Single-residue edits of an antibody Fv designed against FliT

The target is flagellar protein FliT from Planctomycetota, possibly a single domain of it.

Target sequence: MDSKEDQNPFDQLEGLLEKQIQLATQNKYADVESITETTNSLVKQLSNKKPDDFKQKQERILQLYKKLDLILSAEKKLVKDQQQQADNVRKIINTYHIPSR

Starting Fv, numbered sequentially along each chain: VH: EVQLQESGPSLVKPSQTLSLTCSVTGDSVTRGPWSWIRKFPGNKLEYMGYINKGGITYYHPSLKSRISITRDTSKNQYYLQLNSVTTEDTATYYCASGDLSVWGAGTTVTVSS VL: DIVLTQSPATLSVTPGDSVSLSCRASQSVKVDLHWYQQKSHESPRLLIKYALSRVSGIPSRFSGSGSGTDFTLSINSVETEDFGMYFCQQDNQRPVTFGGGTKLEIK

The predicted pose of the binder on its target:
Amino acid sequence: MDSKEDQNPFDQLEGLLEKQIQLATQNKYADVESITETTNSLVKQLSNKKPDDFKQKQERILQLYKKLDLILSAEKKLVKDQQQQADNVRKIINTYHIPSR
Amino acid sequence: EVQLQESGPSLVKPSQTLSLTCSVTGDSVTRGPWSWIRKFPGNKLEYMGYINKGGITYYHPSLKSRISITRDTSKNQYYLQLNSVTTEDTATYYCASGDLSVWGAGTTVTVSS
Amino acid sequence: DIVLTQSPATLSVTPGDSVSLSCRASQSVKVDLHWYQQKSHESPRLLIKYALSRVSGIPSRFSGSGSGTDFTLSINSVETEDFGMYFCQQDNQRPVTFGGGTKLEIK
Repeated sequence: MDSKEDQNPFDQLEGLLEKQIQLATQNKYADVESITETTNSLVKQLSNKKPDDFKQKQERILQLYKKLDLILSAEKKLVKDQQQQADNVRKIINTYHIPSR
Repeated sequence: EVQLQESGPSLVKPSQTLSLTCSVTGDSVTRGPWSWIRKFPGNKLEYMGYINKGGITYYHPSLKSRISITRDTSKNQYYLQLNSVTTEDTATYYCASGDLSVWGAGTTVTVSS
Repeated sequence: DIVLTQSPATLSVTPGDSVSLSCRASQSVKVDLHWYQQKSHESPRLLIKYALSRVSGIPSRFSGSGSGTDFTLSINSVETEDFGMYFCQQDNQRPVTFGGGTKLEIK
């Protein structure tokens, strides 16, 4: 069937972040780091993409970054690039968000 | 730098046991996992199995009745044993790191009368 | 078993051309798809991990894309040292499987 959604930067980023979380729970921190440059590149592409379910995808990505950060912090592994990319995704969400606060 | 080198016979008769050694340098065989892969004539690759850091093995289901992967920590080597070989087991055999990022040079084994 | 189907079987190109090699999985492997190069008389060399992540030391002309079932290895401006066999491999589900390969050859 149509798998073109798998080529979307949000879907690719989601898959890689899920893999990083799995690797982090297995204490495979070098593998987590080896993927990070690719996830950084995908985040840069987010401002150029507007998938049909944009809001849900962005919220999912932020959830995954938060989960990864918690796991790495609990193991005393600091990955500053992951936190910066979560902040960049947060900025993209705010571009489409109307604040109520 | 991790290096892997296969050694063993290049010719084995049908029904015999194929035994290969992988010598590991630059890392401990106890760090595992360490894998065996083979490439048949015609460029078909088959993942055969691994032995992990705890000595636990995984084998491809089609080989499980005939295959054994073991290690010797004092020699920093791990081994492939394949029982009851046939001509269909003719292939180039590789040892490799568990993530398949480092491969040995490969050793060609022919199974023939 | 997950079948990985690579196409085309052979690609004949001139150095400087850009090419795309396809790998299609019989069911989703998510991002657990890896690409290897094997030149004549050499062992396989890992190029791309997890569909998109280029291994350290691999030239930037190599890139991967895809997730799920459809994956592509792209080589921008093929160089003479790039000719050889290319394999995809999945480890999302056991048994670990490889594709049948694409031969990249000089025209």

All structures and outcomes described here are model-based predictions, and none has been tested experimentally.

Computationally, the binder carrying light-chain Y50F binds unfavorably compared with the starting design, which is the initial baseline. The edit removes the hydroxyl from a CDR-L2 tyrosine and keeps its ring. Neither design can be placed reliably on the target, so no particular contact explains the difference. The edit is dropped.

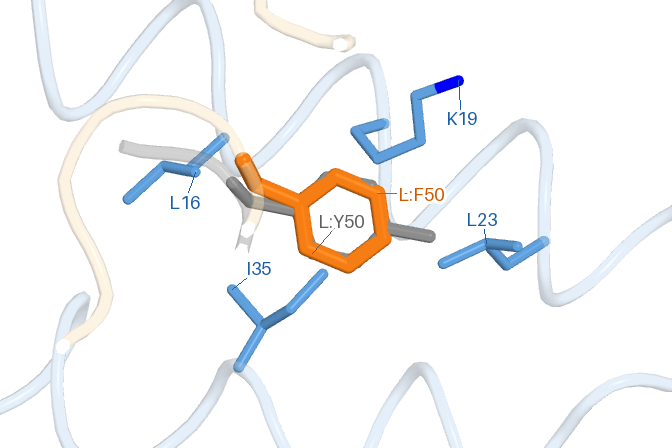
Light-chain Y50F with target Leu16, Lys19, Leu23 and Ile35; in the close-ups, the old side chain is gray, the new one orange and target residues blue. Dashes in these pictures mark polar contacts in a single prediction; only those that persist from model to model count as bonds in the text.

Light-chain V31H is predicted to be detrimental to binding, relative to the baseline. In CDR-L1, a small branched hydrocarbon gives way to a larger, polar imidazole. The docking is uncertain with either residue, leaving the cause open, and Val31 stays.

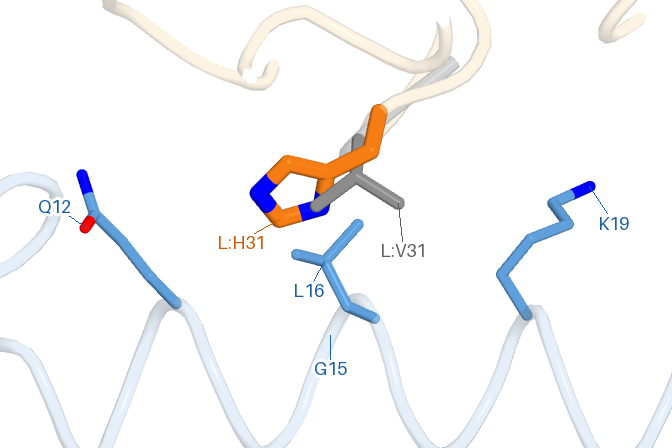
Light-chain V31H with target Gln12, Gly15, Leu16 and Lys19.

The computed verdict on light-chain S53Q is reduced binding. Glutamine keeps this CDR-L2 position polar while extending its hydrogen-bonding reach, but the complex remains too poorly defined to assign it a partner. The baseline is unchanged.

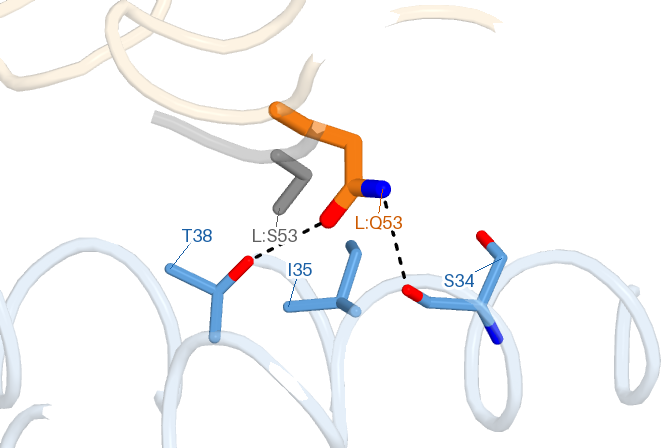
Light-chain S53Q with target Ser34, Ile35 and Thr38.

Given light-chain S53D, the model expects diminished binding. Aspartate puts a negative charge close to the backbone, and such a charge is costly to bury without a partner. Whether that happens here is unknown, since the binding mode is unresolved. The edit is set aside.

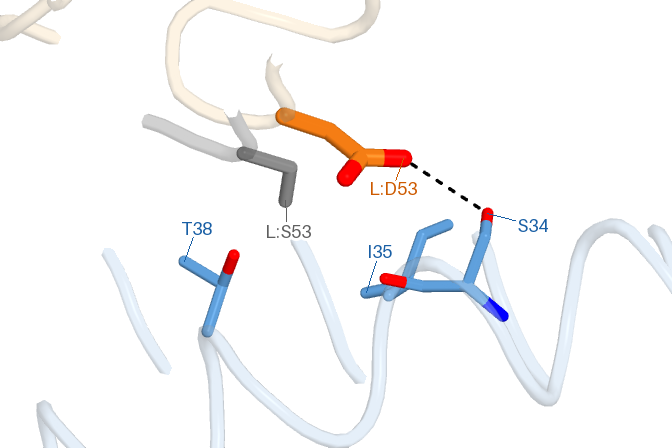
Light-chain S53D with target Ser34, Ile35 and Thr38.

Once light-chain K49R is made, the predicted interaction with the target is undermined. This framework position, just before CDR-L2, keeps its positive charge but exchanges an amine for a broader guanidinium group. No dependable contacts are available to explain the result, and Lys49 is retained.

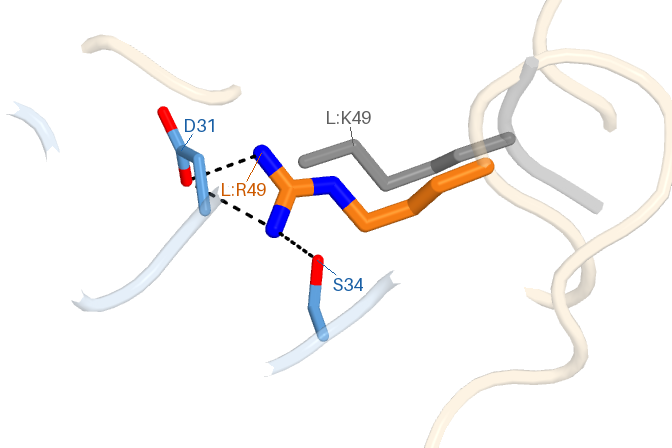
Light-chain K49R with target Asp31 and Ser34.

For the light-chain L52G variant, computed binding is weaker than that of the baseline. Glycine removes a hydrophobic side chain from CDR-L2 and allows the backbone more freedom. Either change could matter, but without a settled complex they cannot be told apart. Leu52 stays.

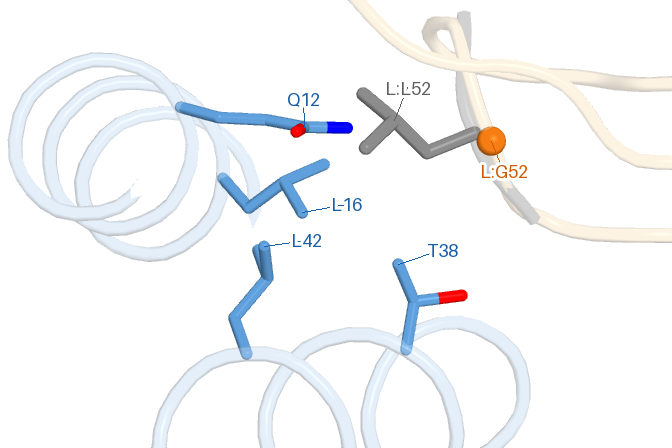
Light-chain L52G with target Gln12, Leu16, Thr38 and Leu42.

Computationally, the binder carrying light-chain S53R compares unfavorably with the baseline. Its placement is again unreliable. A long, positive side chain thus joins the amide and the acid in failing to improve on serine, which suggests that added polar or charged groups are not what this position needs. The edit is discarded.

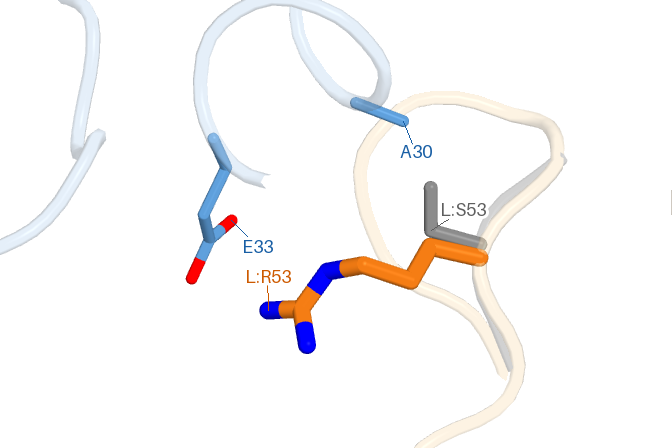
Light-chain S53R with target Ala30 and Glu33, the old binder laid onto the new pose.

Relative to the baseline, light-chain Y50N is expected to be detrimental to binding. Asparagine can still form hydrogen bonds, but it gives up the broad aromatic face of tyrosine. The model offers no trustworthy interface on which to judge that loss, and the edit is not kept.

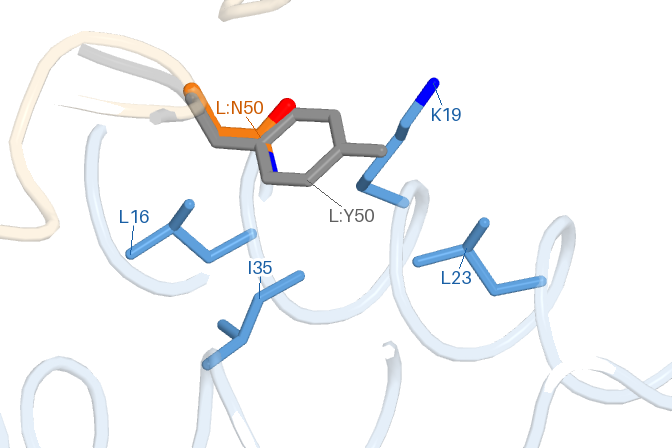
Light-chain Y50N with target Leu16, Lys19, Leu23 and Ile35.

The model's verdict on light-chain K49E is reduced binding. The edit reverses the charge at this framework position, and the docking stays ambiguous. Since arginine also falls short, charge alone does not seem to explain the preference for lysine, which remains in the baseline.

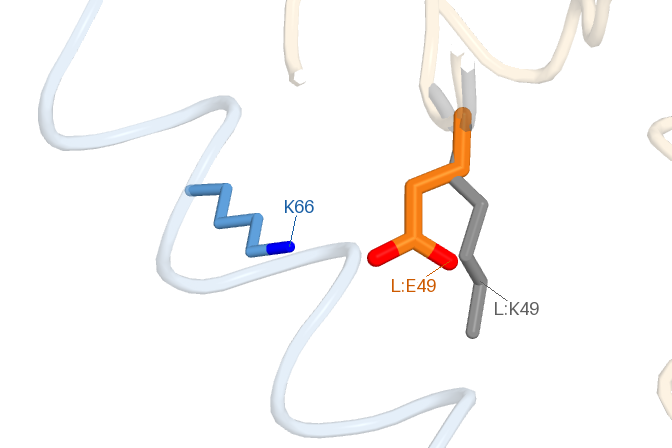
Light-chain K49E with target Lys66, the old binder laid onto the new pose.

With light-chain V31M, the model expects binding to be diminished. Methionine is nonpolar like valine, but longer and more flexible. Together with the histidine result, this hints that a compact residue suits the position, although no reliable contacts support the inference. Val31 is retained.

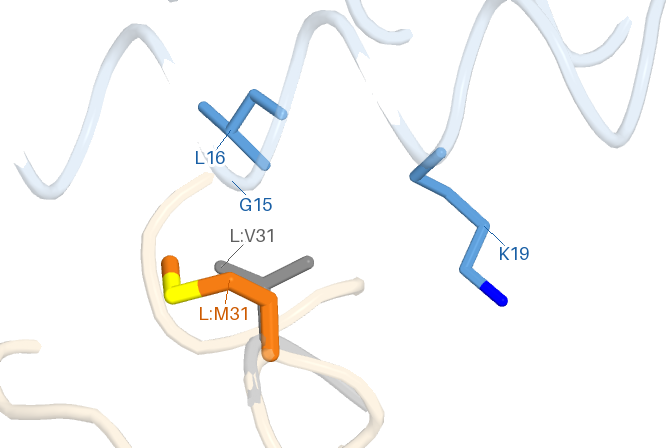
Light-chain V31M with target Gly15, Leu16 and Lys19.

Once light-chain R94L is made, the modelled interaction is weakened. The edit replaces a positive charge in CDR-L3 with a hydrophobic side chain. The Fv still has no well-defined position on the target, so the decline is unexplained, and Arg94 stays.

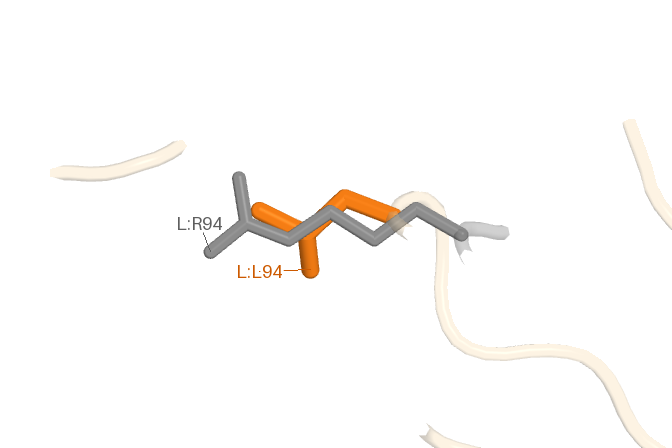
Light-chain R94L, with no target residue close enough to be drawn.

The light-chain Y50I variant has weaker predicted binding than the baseline. Isoleucine offers a branched, nonpolar surface in place of a flat ring and its hydroxyl. The geometry remains uncertain, but hydrophobicity alone appears insufficient at this position. The starting design remains the baseline.

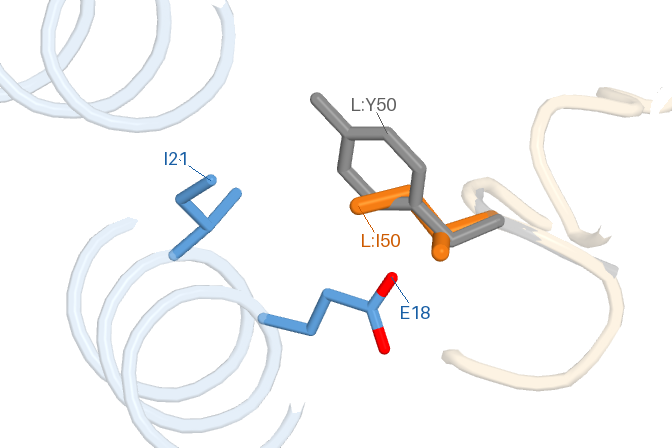
Light-chain Y50I with target Glu18 and Ile21, the old binder laid onto the new pose.

Computationally, the binder carrying light-chain S53V binds favorably compared with the baseline. Where the serine design had no settled placement, the variant adopts a defined one, with Val53 resting against target Leu16, Ile35 and Thr38. These helical residues present a largely nonpolar surface, to which threonine can contribute its methyl group. A short, branched hydrocarbon can cover such a patch without burying a polar group, which may explain why valine helps where glutamine, aspartate and arginine do not. This variant becomes the baseline.

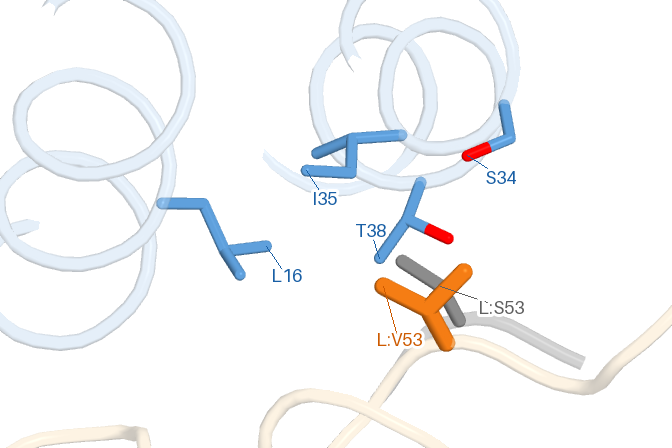
Light-chain S53V with target Leu16, Ser34, Ile35 and Thr38.

Light-chain L52E is predicted to be strongly detrimental to binding, relative to the new baseline. Leu52 lies against target Gln12 and Leu16, whereas with glutamate the complex can no longer be placed with confidence. The likely reason is that a carboxylate beside the target leucine would give up water while also removing hydrophobic packing. The earlier glycine result is consistent with a need for that packing. Leu52 is retained.

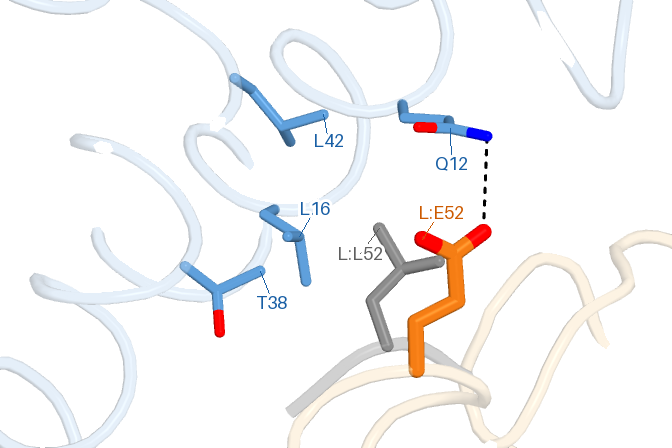
Light-chain L52E with target Gln12, Leu16, Thr38 and Leu42.

The computed verdict on light-chain Y50W is greatly improved binding. Tyr50 touches target Lys19 and Ile35, and Trp50 keeps both while also reaching Leu23 and Asp31. The larger indole plausibly spans more of this surface, lying against the aliphatic residues and the hydrocarbon stem of the lysine. Phenylalanine, asparagine and isoleucine all offer less area, although they were tried before the introduction of Val53.

The surrounding interface also adjusts. Light-chain Leu52 gains contact with target Leu42, and the backbone of light-chain framework Gly66 forms a hydrogen bond to target Gln12. Meanwhile, light-chain Lys49 loses its hydrogen bond to target Ser34, and light-chain Val53 no longer meets target Leu16. The benefit may therefore reflect a reseating of the Fv as well as the larger ring. The baseline now carries light-chain Y50W/S53V.

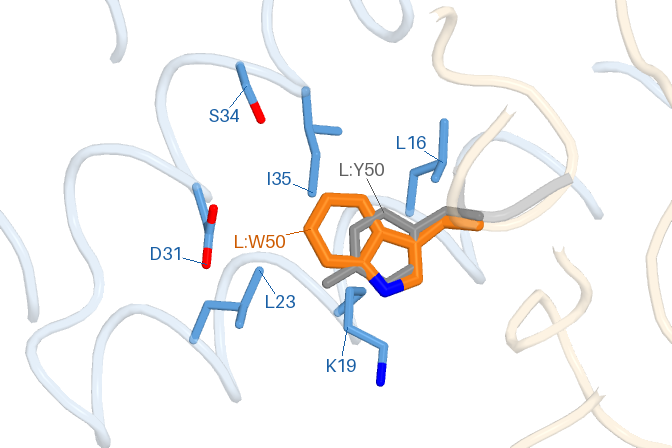
Light-chain Y50W with target Leu16, Lys19, Leu23, Asp31, Ser34 and Ile35.

Given light-chain L52F, the model expects sharply diminished binding. Leu52 contacts target Gln12, Leu16 and Leu42, while Phe52 keeps only Gln12 and Leu16. Light-chain Val31 also loses contact with target Leu16, and the hydrogen bond from light-chain Gly66 to target Gln12 disappears. The rigid ring probably fits less well than leucine and displaces the neighboring loops. With the glycine and glutamate results, this suggests that shape matters here along with hydrophobicity. The edit is dropped.

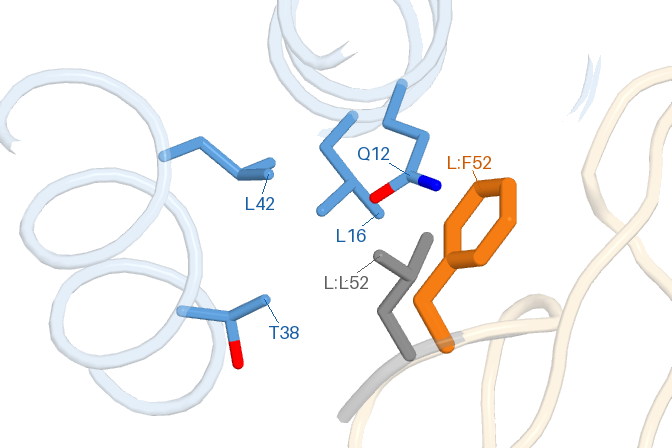
Light-chain L52F with target Gln12, Leu16, Thr38 and Leu42.

Once light-chain D32S is made, the predicted interaction is undermined. Asp32, in CDR-L1, forms a salt bridge with target Lys19, whereas the shorter, neutral serine only grazes that lysine. Light-chain Leu52 also loses contact with target Leu42. The aspartate probably both compensates the lysine's charge and helps hold the adjacent packing in register, so Asp32 stays in the baseline.

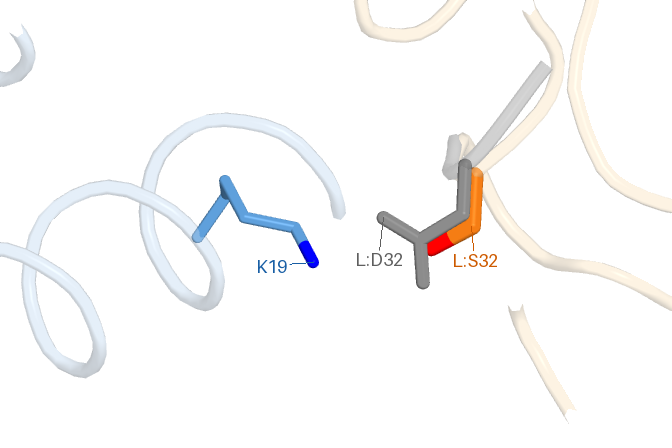
Light-chain D32S with target Lys19.

For the light-chain V53Q variant, computed binding is much weaker than that of the baseline. Val53 packs against target Ile35 and Thr38, while Gln53 instead makes hydrogen bonds to Thr38 and to the backbone of target Ser34. The bond from light-chain Gly66 to target Gln12 is lost as well. The new hydrogen bonds apparently do not repay the lost packing, perhaps because they largely replace bonds that the same groups could make to water. This agrees with the earlier glutamine result, and Val53 is retained.

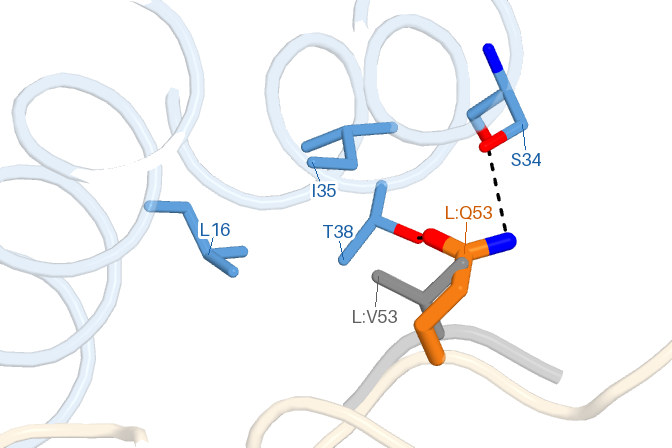
Light-chain V53Q with target Leu16, Ser34, Ile35 and Thr38.

The best design overall carries light-chain Y50W/S53V and an unchanged heavy chain. It is predicted to bind far better than the starting design, with an interface modelled at moderate confidence.

Final sequence: VH: EVQLQESGPSLVKPSQTLSLTCSVTGDSVTRGPWSWIRKFPGNKLEYMGYINKGGITYYHPSLKSRISITRDTSKNQYYLQLNSVTTEDTATYYCASGDLSVWGAGTTVTVSS VL: DIVLTQSPATLSVTPGDSVSLSCRASQSVKVDLHWYQQKSHESPRLLIKWALVRVSGIPSRFSGSGSGTDFTLSINSVETEDFGMYFCQQDNQRPVTFGGGTKLEIK

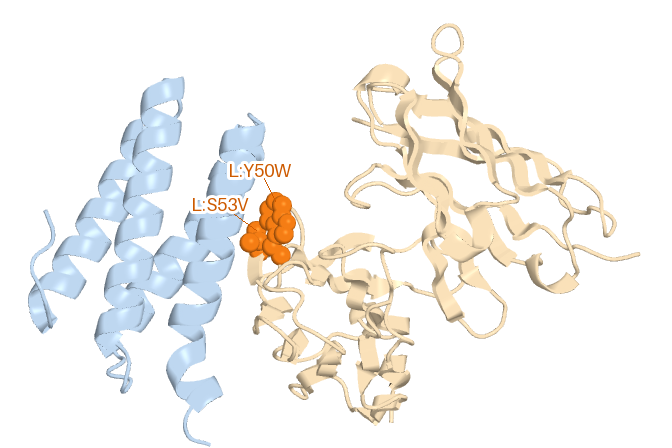
The whole final complex, with the target in pale blue, the binder in pale orange and the side chains that differ from the start as orange spheres.

The predictions favor a binder that covers a largely hydrophobic, helical surface of FliT with closely fitted side chains, led here by CDR-L2. Light-chain position 50 favors the broad ring of tryptophan, set against target Lys19, Leu23, Asp31 and Ile35. Position 52 favors leucine against target Gln12, Leu16 and Leu42, and position 53 a compact, nonpolar valine against target Ile35 and Thr38. In CDR-L1, light-chain Val31 lies against target Gly15 and Leu16, and an acidic side chain at position 32 pairs with target Lys19. The light-chain framework completes the interface at target Gln12, through a backbone hydrogen bond from Gly66 and packing by Ser67.

The light-chain changes that the predictions disfavor most strongly are a negative charge or an aromatic ring at position 52 and the exchange of Val53 for glutamine, even though it brings hydrogen bonds. Removing the charge of Asp32 is also disfavored. On weaker evidence, from complexes without a reliable geometry, it seems best to avoid smaller residues at position 50, glycine at 52, charged residues at 53 and larger ones at 31, and to leave Lys49 and Arg94 in place.